Side-chain requirements of a minibinder directed at a carboxymuconolactone decarboxylase family protein

The target was a carboxymuconolactone decarboxylase family protein from Bacteroidota, or possibly one domain of it, with the sequence: MKDKPPKRFQQFTEKYPEIAKAYFELGEAVHKAGPLDDRTRALVKIAISGASRQEGGFHAHVRKARMLGISKEEIQHVVLLSLPTLGFPTMMMLLSWVDDVFDKD

Its site was largely helical and mixed charged with nonpolar side chains. The starting binder had 85 residues: DRTLAERLVALFDEVAATPDPDEREERLELALYAVDDVSHSSDGAPYSDPDSPDYVSNAQMNELYDLLEEKFGDQPAFRRWLIDN

Here is the predicted structure of the unmutated complex.
């Protein structure tokens, strides 16, 4: 296999450094803009990525929340809260994505 | 010839081996953005094609995060990454 762009992120940041810098600064500004603590923001990010059906992003936010000490039960409750809005099939998919992070084998 | 998962592990091994703590922190911060790119780039090939060298499975990502916590769990750049992203 010859290769490909194994460094897509690096290629973007090298080609568009001003956009990359602005994007990272935007995230920091948003993060600092209000009073929510680290734990609350982590749970909200799980909800946002779940509602957007972004599997990779959802997994990442669950992994980061776990490393902040947030329990599986708390994360599952965030997903359960989605049921009246997102529906049962989507909620069950999100529960399975939580399991992807916590069920190592 | 390495897969993306293997290149990410090698990148963080190189970061961990950096002797100067300030340089190590800077390298860690940049390398963690690459993990975010892989994590948040769902749905697009090549990340979804298991035969692509750029495919990173769920199990591989779980292992990578465990490795990051093991090697860098007390580093300020890692702690900021968990909180800010």
């Amino acid at each position: 296999m010859k290769d490909k762009p194994p460094k897509r992120f690096q290629q973007f940041t090298e080609k568009y450094p001003e956009i990359a810098k602005a994007y990272f600064e935007l995230g920091e500004a948003v993060h600092k803009a209000g009073p929510l603590d680290d734990r609350t923001r982590a749970l909200v990010k799980i909800a946002i990525s779940g509602a957007s059906r972004q599997e990779g992003g959802f997994h990442a936010h669950v992994r980061k929340a776990r490393m902040l000490g947030i329990s599986k039960e708390e994360i599952q409750h965030v997903v359960l809260l989605s049921l009246p809005t997102l529906g049962f099939p989507t909620m069950m998919m999100l529960l399975s994505w939580v399991d992807d992070v916590f069920d190592k084998d | 010839d390495r897969t993306l998962a293997e290149r990410l592990v090698a990148l963080f091994d190189e970061v961990a081996a950096t002797p100067d703590p300030d340089e190590r922190e800077e390298r860690l911060e940049l390398a963690l953005y690459a993990v975010d790119d892989v994590s948040h780039s769902s749905d697009g090939a090549p990340y979804s094609d298991p035969d692509s060298p750029d495919y990173v499975s769920n199990a591989q990502m779980n292992e990578l995060y465990d490795l990051l916590e093991e090697k860098f769990g007390d580093q300020p750049a890692f702690r900021r990454w968990l909180i800010d992203n």

All structures were computed rather than measured, so every effect on binding is a prediction. Each variant was made from the best design so far, termed the template, and its replacements were kept only if it improved on that design.

The predicted effect of N58K+N85Y on affinity was negligible. Binder Lys58 formed salt bridges with target Glu55 and Asp100, where asparagine had only rested against Asp100. Binder Tyr85 kept a backbone hydrogen bond to target His61 and added bonds to Tyr23 and Lys64. The contacts did not explain why these additions brought no benefit.

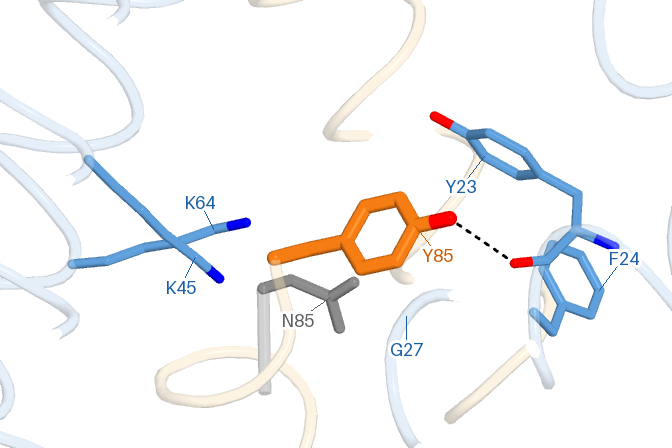
N85Y near target Tyr23, Phe24 and Lys64, with the old side chain gray, the new one orange and target residues blue. Only one of the repeated predictions is pictured each time, with dashes for its possible hydrogen bonds; the description keeps to bonds found in a majority of the models.

All told, the L4M+Y65S+D66E variant was predicted to bind more weakly. In the template, Tyr65 lay against target Arg63 and Met67, and binder Asp66 paired with target Arg66 and Lys104. The variant could not be placed reliably, so loss of the broad aromatic surface was only one possible cause.

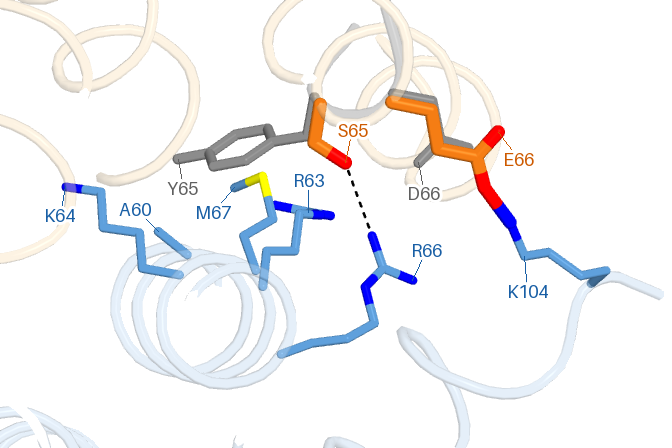
Y65S+D66E near target Arg63, Arg66, Met67 and Lys104.

With Y33I+D36K, the modelled binder fell far short of the template. Binder Tyr33 had covered target Phe9 and Phe24, while binder Asp36 had paired with target Lys64. No dependable pose emerged, but isoleucine may have been too short to span both rings, and lysine may have repelled the former salt-bridge partner.

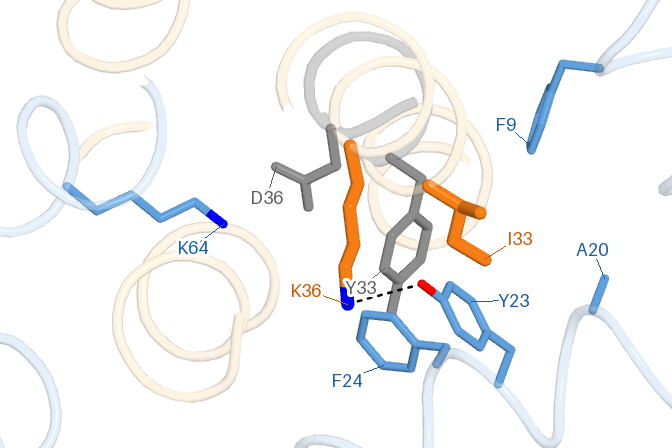
Y33I+D36K near target Phe9, Phe24 and Lys64.

Carrying D36E+N62R+N85Y, the binder was expected to attach less firmly. Its Glu36 preserved the salt bridge to target Lys64. Its Arg62, however, gave up the asparagine's hydrogen bond to target Arg63 and brought positive charge close to target Arg66, making repulsion a plausible cause.

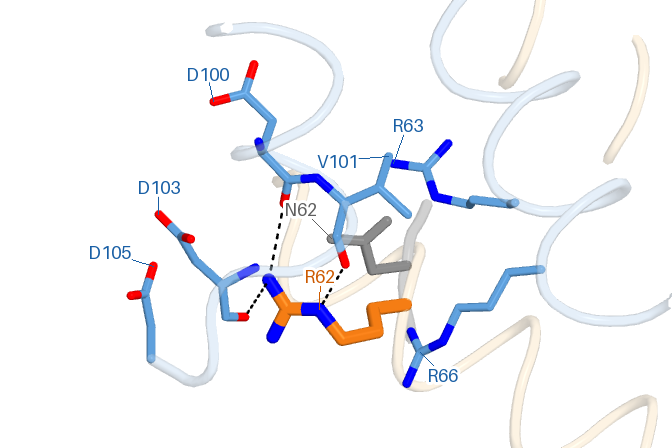
N62R near target Arg63, Arg66 and Asp100.

For D37F+S41N+I83V, the computed verdict was a gain, and this variant became the template. In the binder's second helix, Asp37 had touched only target Phe9, whereas phenylalanine also reached Pro6 and Arg8. A ring probably suited this proline and aromatic surface better than a carboxylate. Binder Val83 added contacts with target Leu68 and Lys45, and binder Asn41 made no lasting contact, but the contributions were not separated.

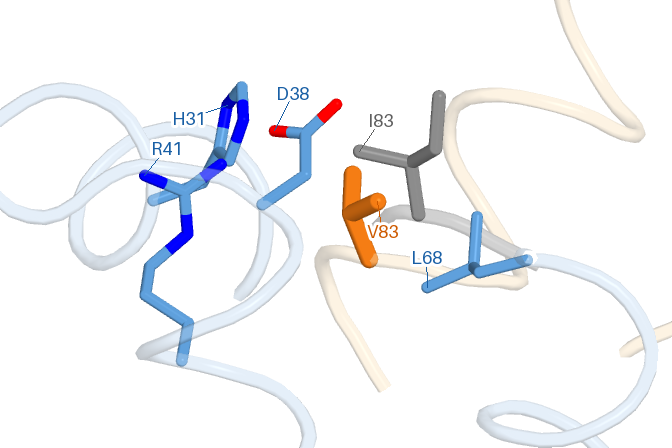
I83V near target His31, Asp38 and Leu68.

The predicted effect of Y33M+D66Q on affinity was detrimental. Binder Met33 still touched target Phe9 but no longer reached Phe24, and neutral Gln66 on the binder lost the salt bridge to target Arg66. Either loss could have mattered, as could that of the hydrogen bond from binder Asn62 to the backbone of target Asp100.

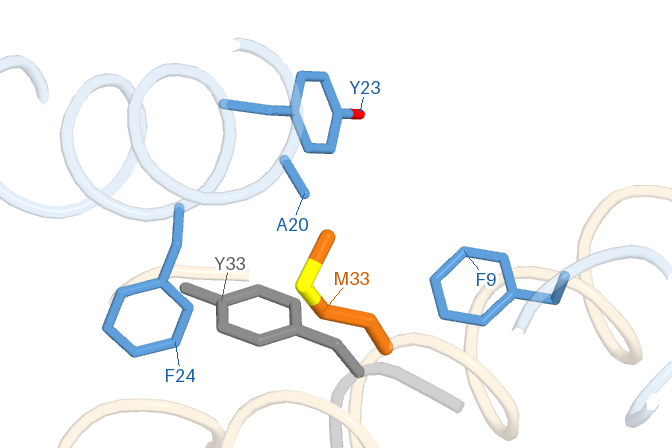
Y33M near target Phe9, Tyr23 and Phe24.

Overall, the H40Y+D84V variant was predicted to bind more strongly, and both replacements were carried forward. Binder Tyr40 stayed against target Gly57 and added a hydrogen bond to His61. In the fourth helix, binder Val84 surrendered the aspartate's hydrogen bond to target His31 but lay across Gly27, Glu28 and His31. Removing a negative charge near target Glu28 may also have helped.

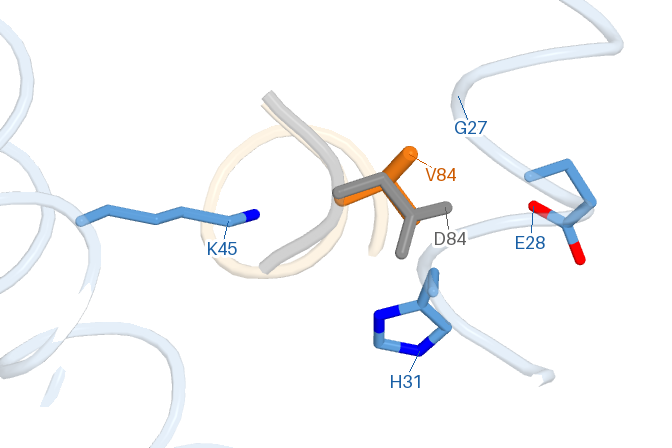
D84V near target Gly27, Glu28, His31 and Lys45.

With R2E+Y65R, the modelled binder underperformed the template. Reversing the charge of binder Arg2 removed its salt bridge to target Asp3. Binder Arg65 retained the tyrosine's contact with target Met67 but left Arg63 and approached Arg66, again suggesting that this basic patch disfavored added positive charge.

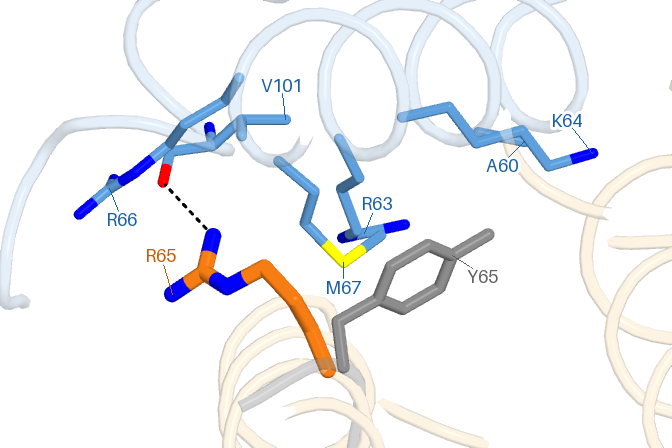
Y65R near target Arg63, Arg66 and Met67.

Carrying Y40H+V84N, the binder was expected to hold the target less firmly. Restoring its His40 removed the hydrogen bond to target His61. Binder Asn84 touched the same residues as valine and even bonded to target Glu28, so any penalty there may have reflected the cost of withdrawing a polar amide from water.

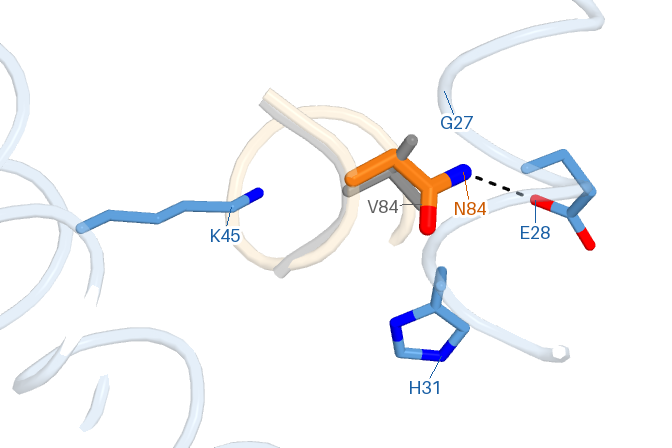
V84N near target Gly27, Glu28 and His31.

For L30Y+Y33R, the prediction was a gain, and the pair entered the template. Binder Leu30 had touched only target Phe9, whereas tyrosine extended across Met1, Pro5, Phe9 and Thr13 and hydrogen-bonded to the threonine. Binder Arg33 maintained contact with target Phe9 and Phe24, as its long chain and flat cationic group would allow. In the first helix, binder Arg7 also engaged target Asp3 and Lys4.

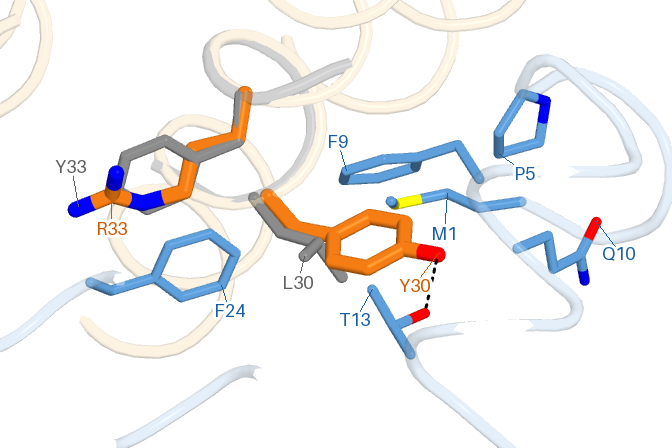
L30Y+Y33R near target Pro5, Phe9, Thr13 and Phe24.

The expected effect of Y30I+E69Q on affinity was unfavorable. Binder Ile30 only grazed target Phe9 and had no hydroxyl to offer Thr13. Because binder Gln69 rested on target Met67 just as glutamate had, loss of the tyrosine was the likelier explanation.

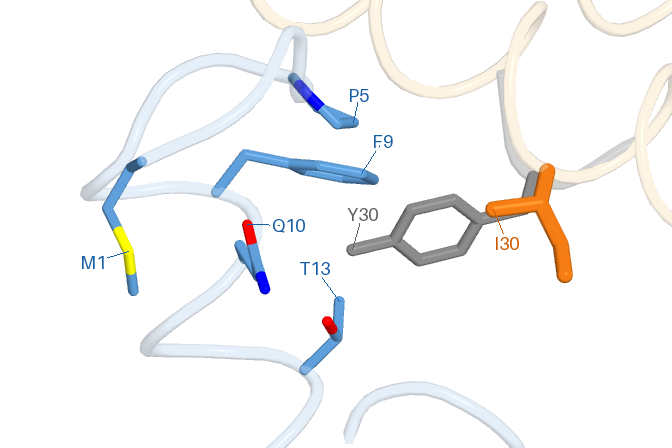
Y30I near target Pro5, Phe9 and Thr13.

Taken together, Y30A+M61I+V84F was predicted to weaken binding greatly. Binder Ala30 made no stable contact, and binder Arg7 lost its hold on the target's N-terminal segment. Binder Ile61 still met target Arg63, but binder Phe84 lost the valine's contact with target His31 and its backbone bond to Lys45. Disturbing two regions at once may have accounted for the size of the decline.

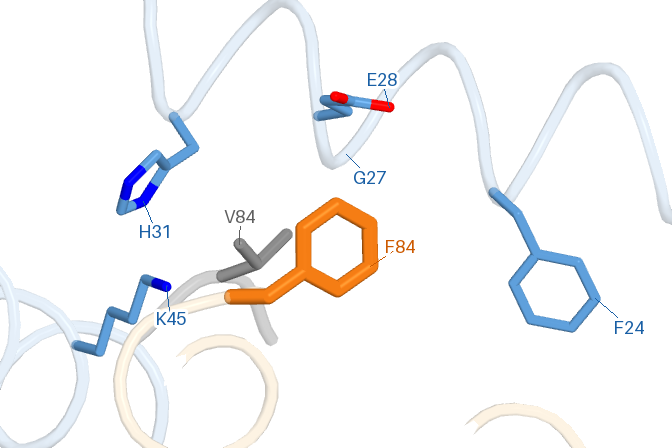
V84F near target Gly27, Glu28, His31 and Lys45.

With R33Y+V83I, the modelled binder performed much like the template, which was retained. Both replacements restored starting residues: binder Tyr33 met target Phe9 and Phe24 as arginine had, and binder Ile83 reproduced the valine's contacts. By inference, the earlier gains had owed more to Tyr30 and Phe37 of the binder than to these two positions.

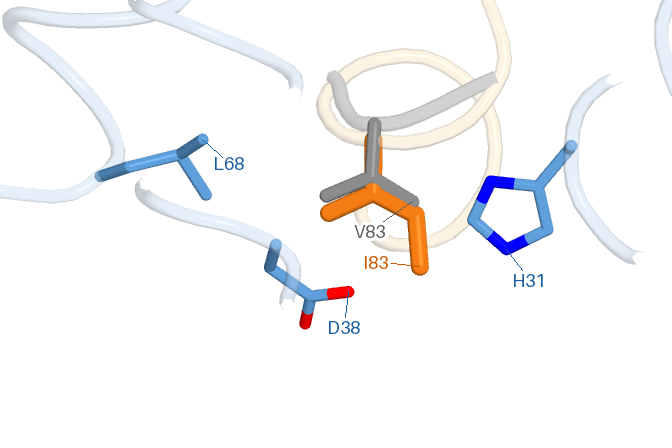
V83I near target His31, Asp38 and Leu68.

Carrying Y30L+R80Y, the binder was predicted to attach less tightly. Its Leu30 sustained none of the tyrosine's contacts, and its first helix again lost interactions with target Lys4 and Pro5. Binder Tyr80 exchanged a salt bridge to target Glu28 for packing against Glu28 and His31, which may have added to the cost.

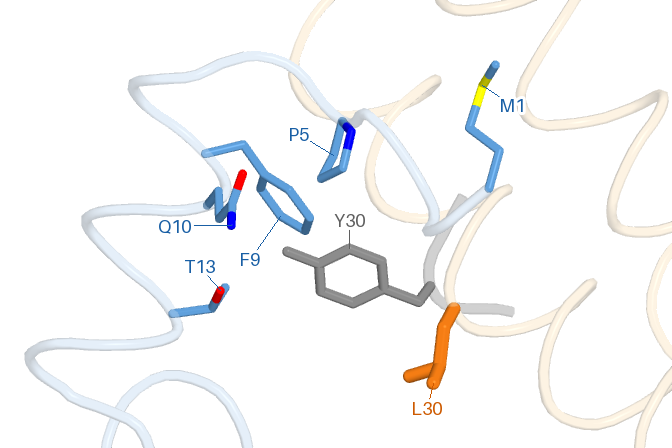
Y30L near target Met1, Pro5, Phe9 and Thr13.

For S42G+D43P, the computed verdict was a loss. In this binder loop, Ser42 had only brushed target Gly56, and binder Asp43 had sat near the similarly charged target Glu55. Neither new residue made a persistent contact. Relieving a repulsion did not explain the result, although glycine and proline may have altered the loop's shape.

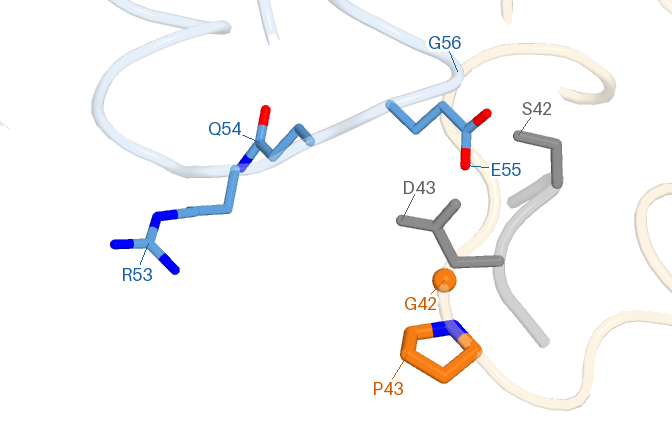
S42G+D43P near target Gln54, Glu55 and Gly56.

On balance, the S42G+V83A variant was predicted to bind about as well as the template and was not adopted. Binder Ala83 lost several of the valine's contacts, including target Leu68, but still touched Asp38 and kept a backbone bond to His31. The apparent tolerance of binder Gly42 here pointed to proline as the likelier liability in the preceding variant.

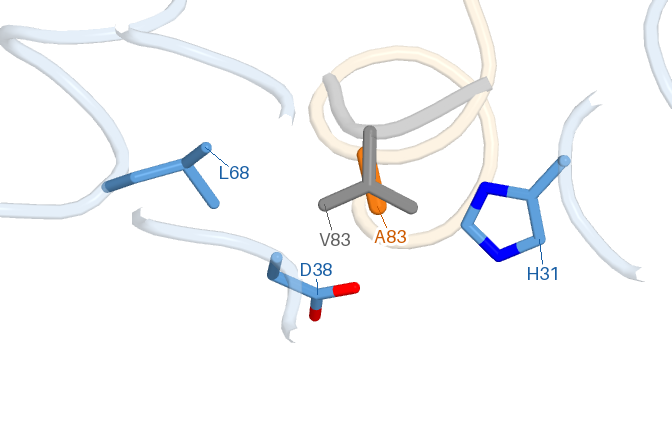
V83A near target His31, Asp38 and Leu68.

With R7D+A34V+D66W, the modelled binder fared worse than the template. Binder Asp7 lost the arginine's hydrogen bonds to the backbone of target Asp3 and Pro5, and binder Trp66 traded the salt bridge to target Arg66 for packing on Arg66 and Met67. Binder Val34 reached beyond target Phe9 to Pro5 and Pro6, apparently without compensating.

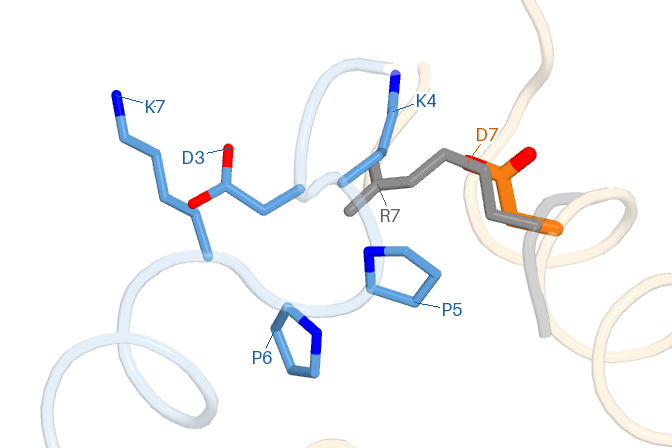
R7D near target Asp3, Lys4 and Pro5.

The best design overall carried L30Y+Y33R+D37F+H40Y+S41N+I83V+D84V. It had a confidently modelled interface and was predicted to be far better than the starting binder. Its sequence was: DRTLAERLVALFDEVAATPDPDEREERLEYALRAVDFVSYNSDGAPYSDPDSPDYVSNAQMNELYDLLEEKFGDQPAFRRWLVVN

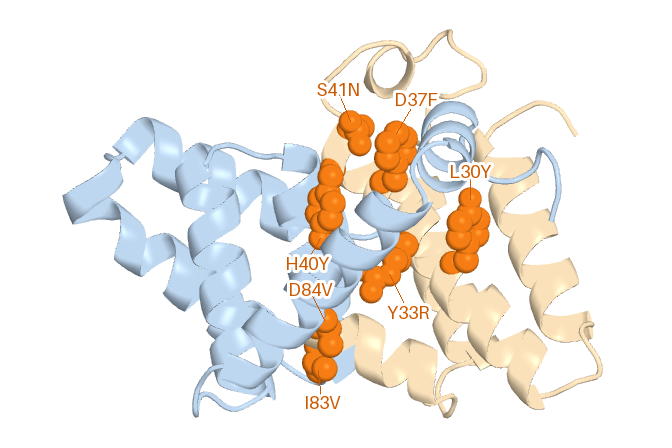
The whole final complex, with the target pale blue, the binder pale orange and side chains differing from the start as orange spheres.

The predictions favored aromatic coverage of the target's N-terminal region around Phe9, supplied by binder Tyr30 and Phe37 and supported by binder Arg7. Every variant that removed Tyr30 fared worse, although each also carried another replacement. Binder position 33 accepted tyrosine or arginine, both of which spanned target Phe9 and Phe24. Binder Tyr40 and Val84 were favored as a pair, placing a ring against target Gly57 and a compact nonpolar group against target Glu28 and His31. Binder position 83 appeared permissive, accommodating isoleucine, valine or alanine.

Along the target's basic helix, the predictions favored keeping binder Asp36 and Asp66 opposite target Lys64 and Arg66, with the binder's neutral Asn62 and aromatic Tyr65 beside target Arg63. As far as combined replacements could show, the binder features to avoid were positive charge at positions 36, 62 and 65, aliphatic residues at 30 and 33, aspartate at 7, proline at 43, and a polar or bulky side chain at 84.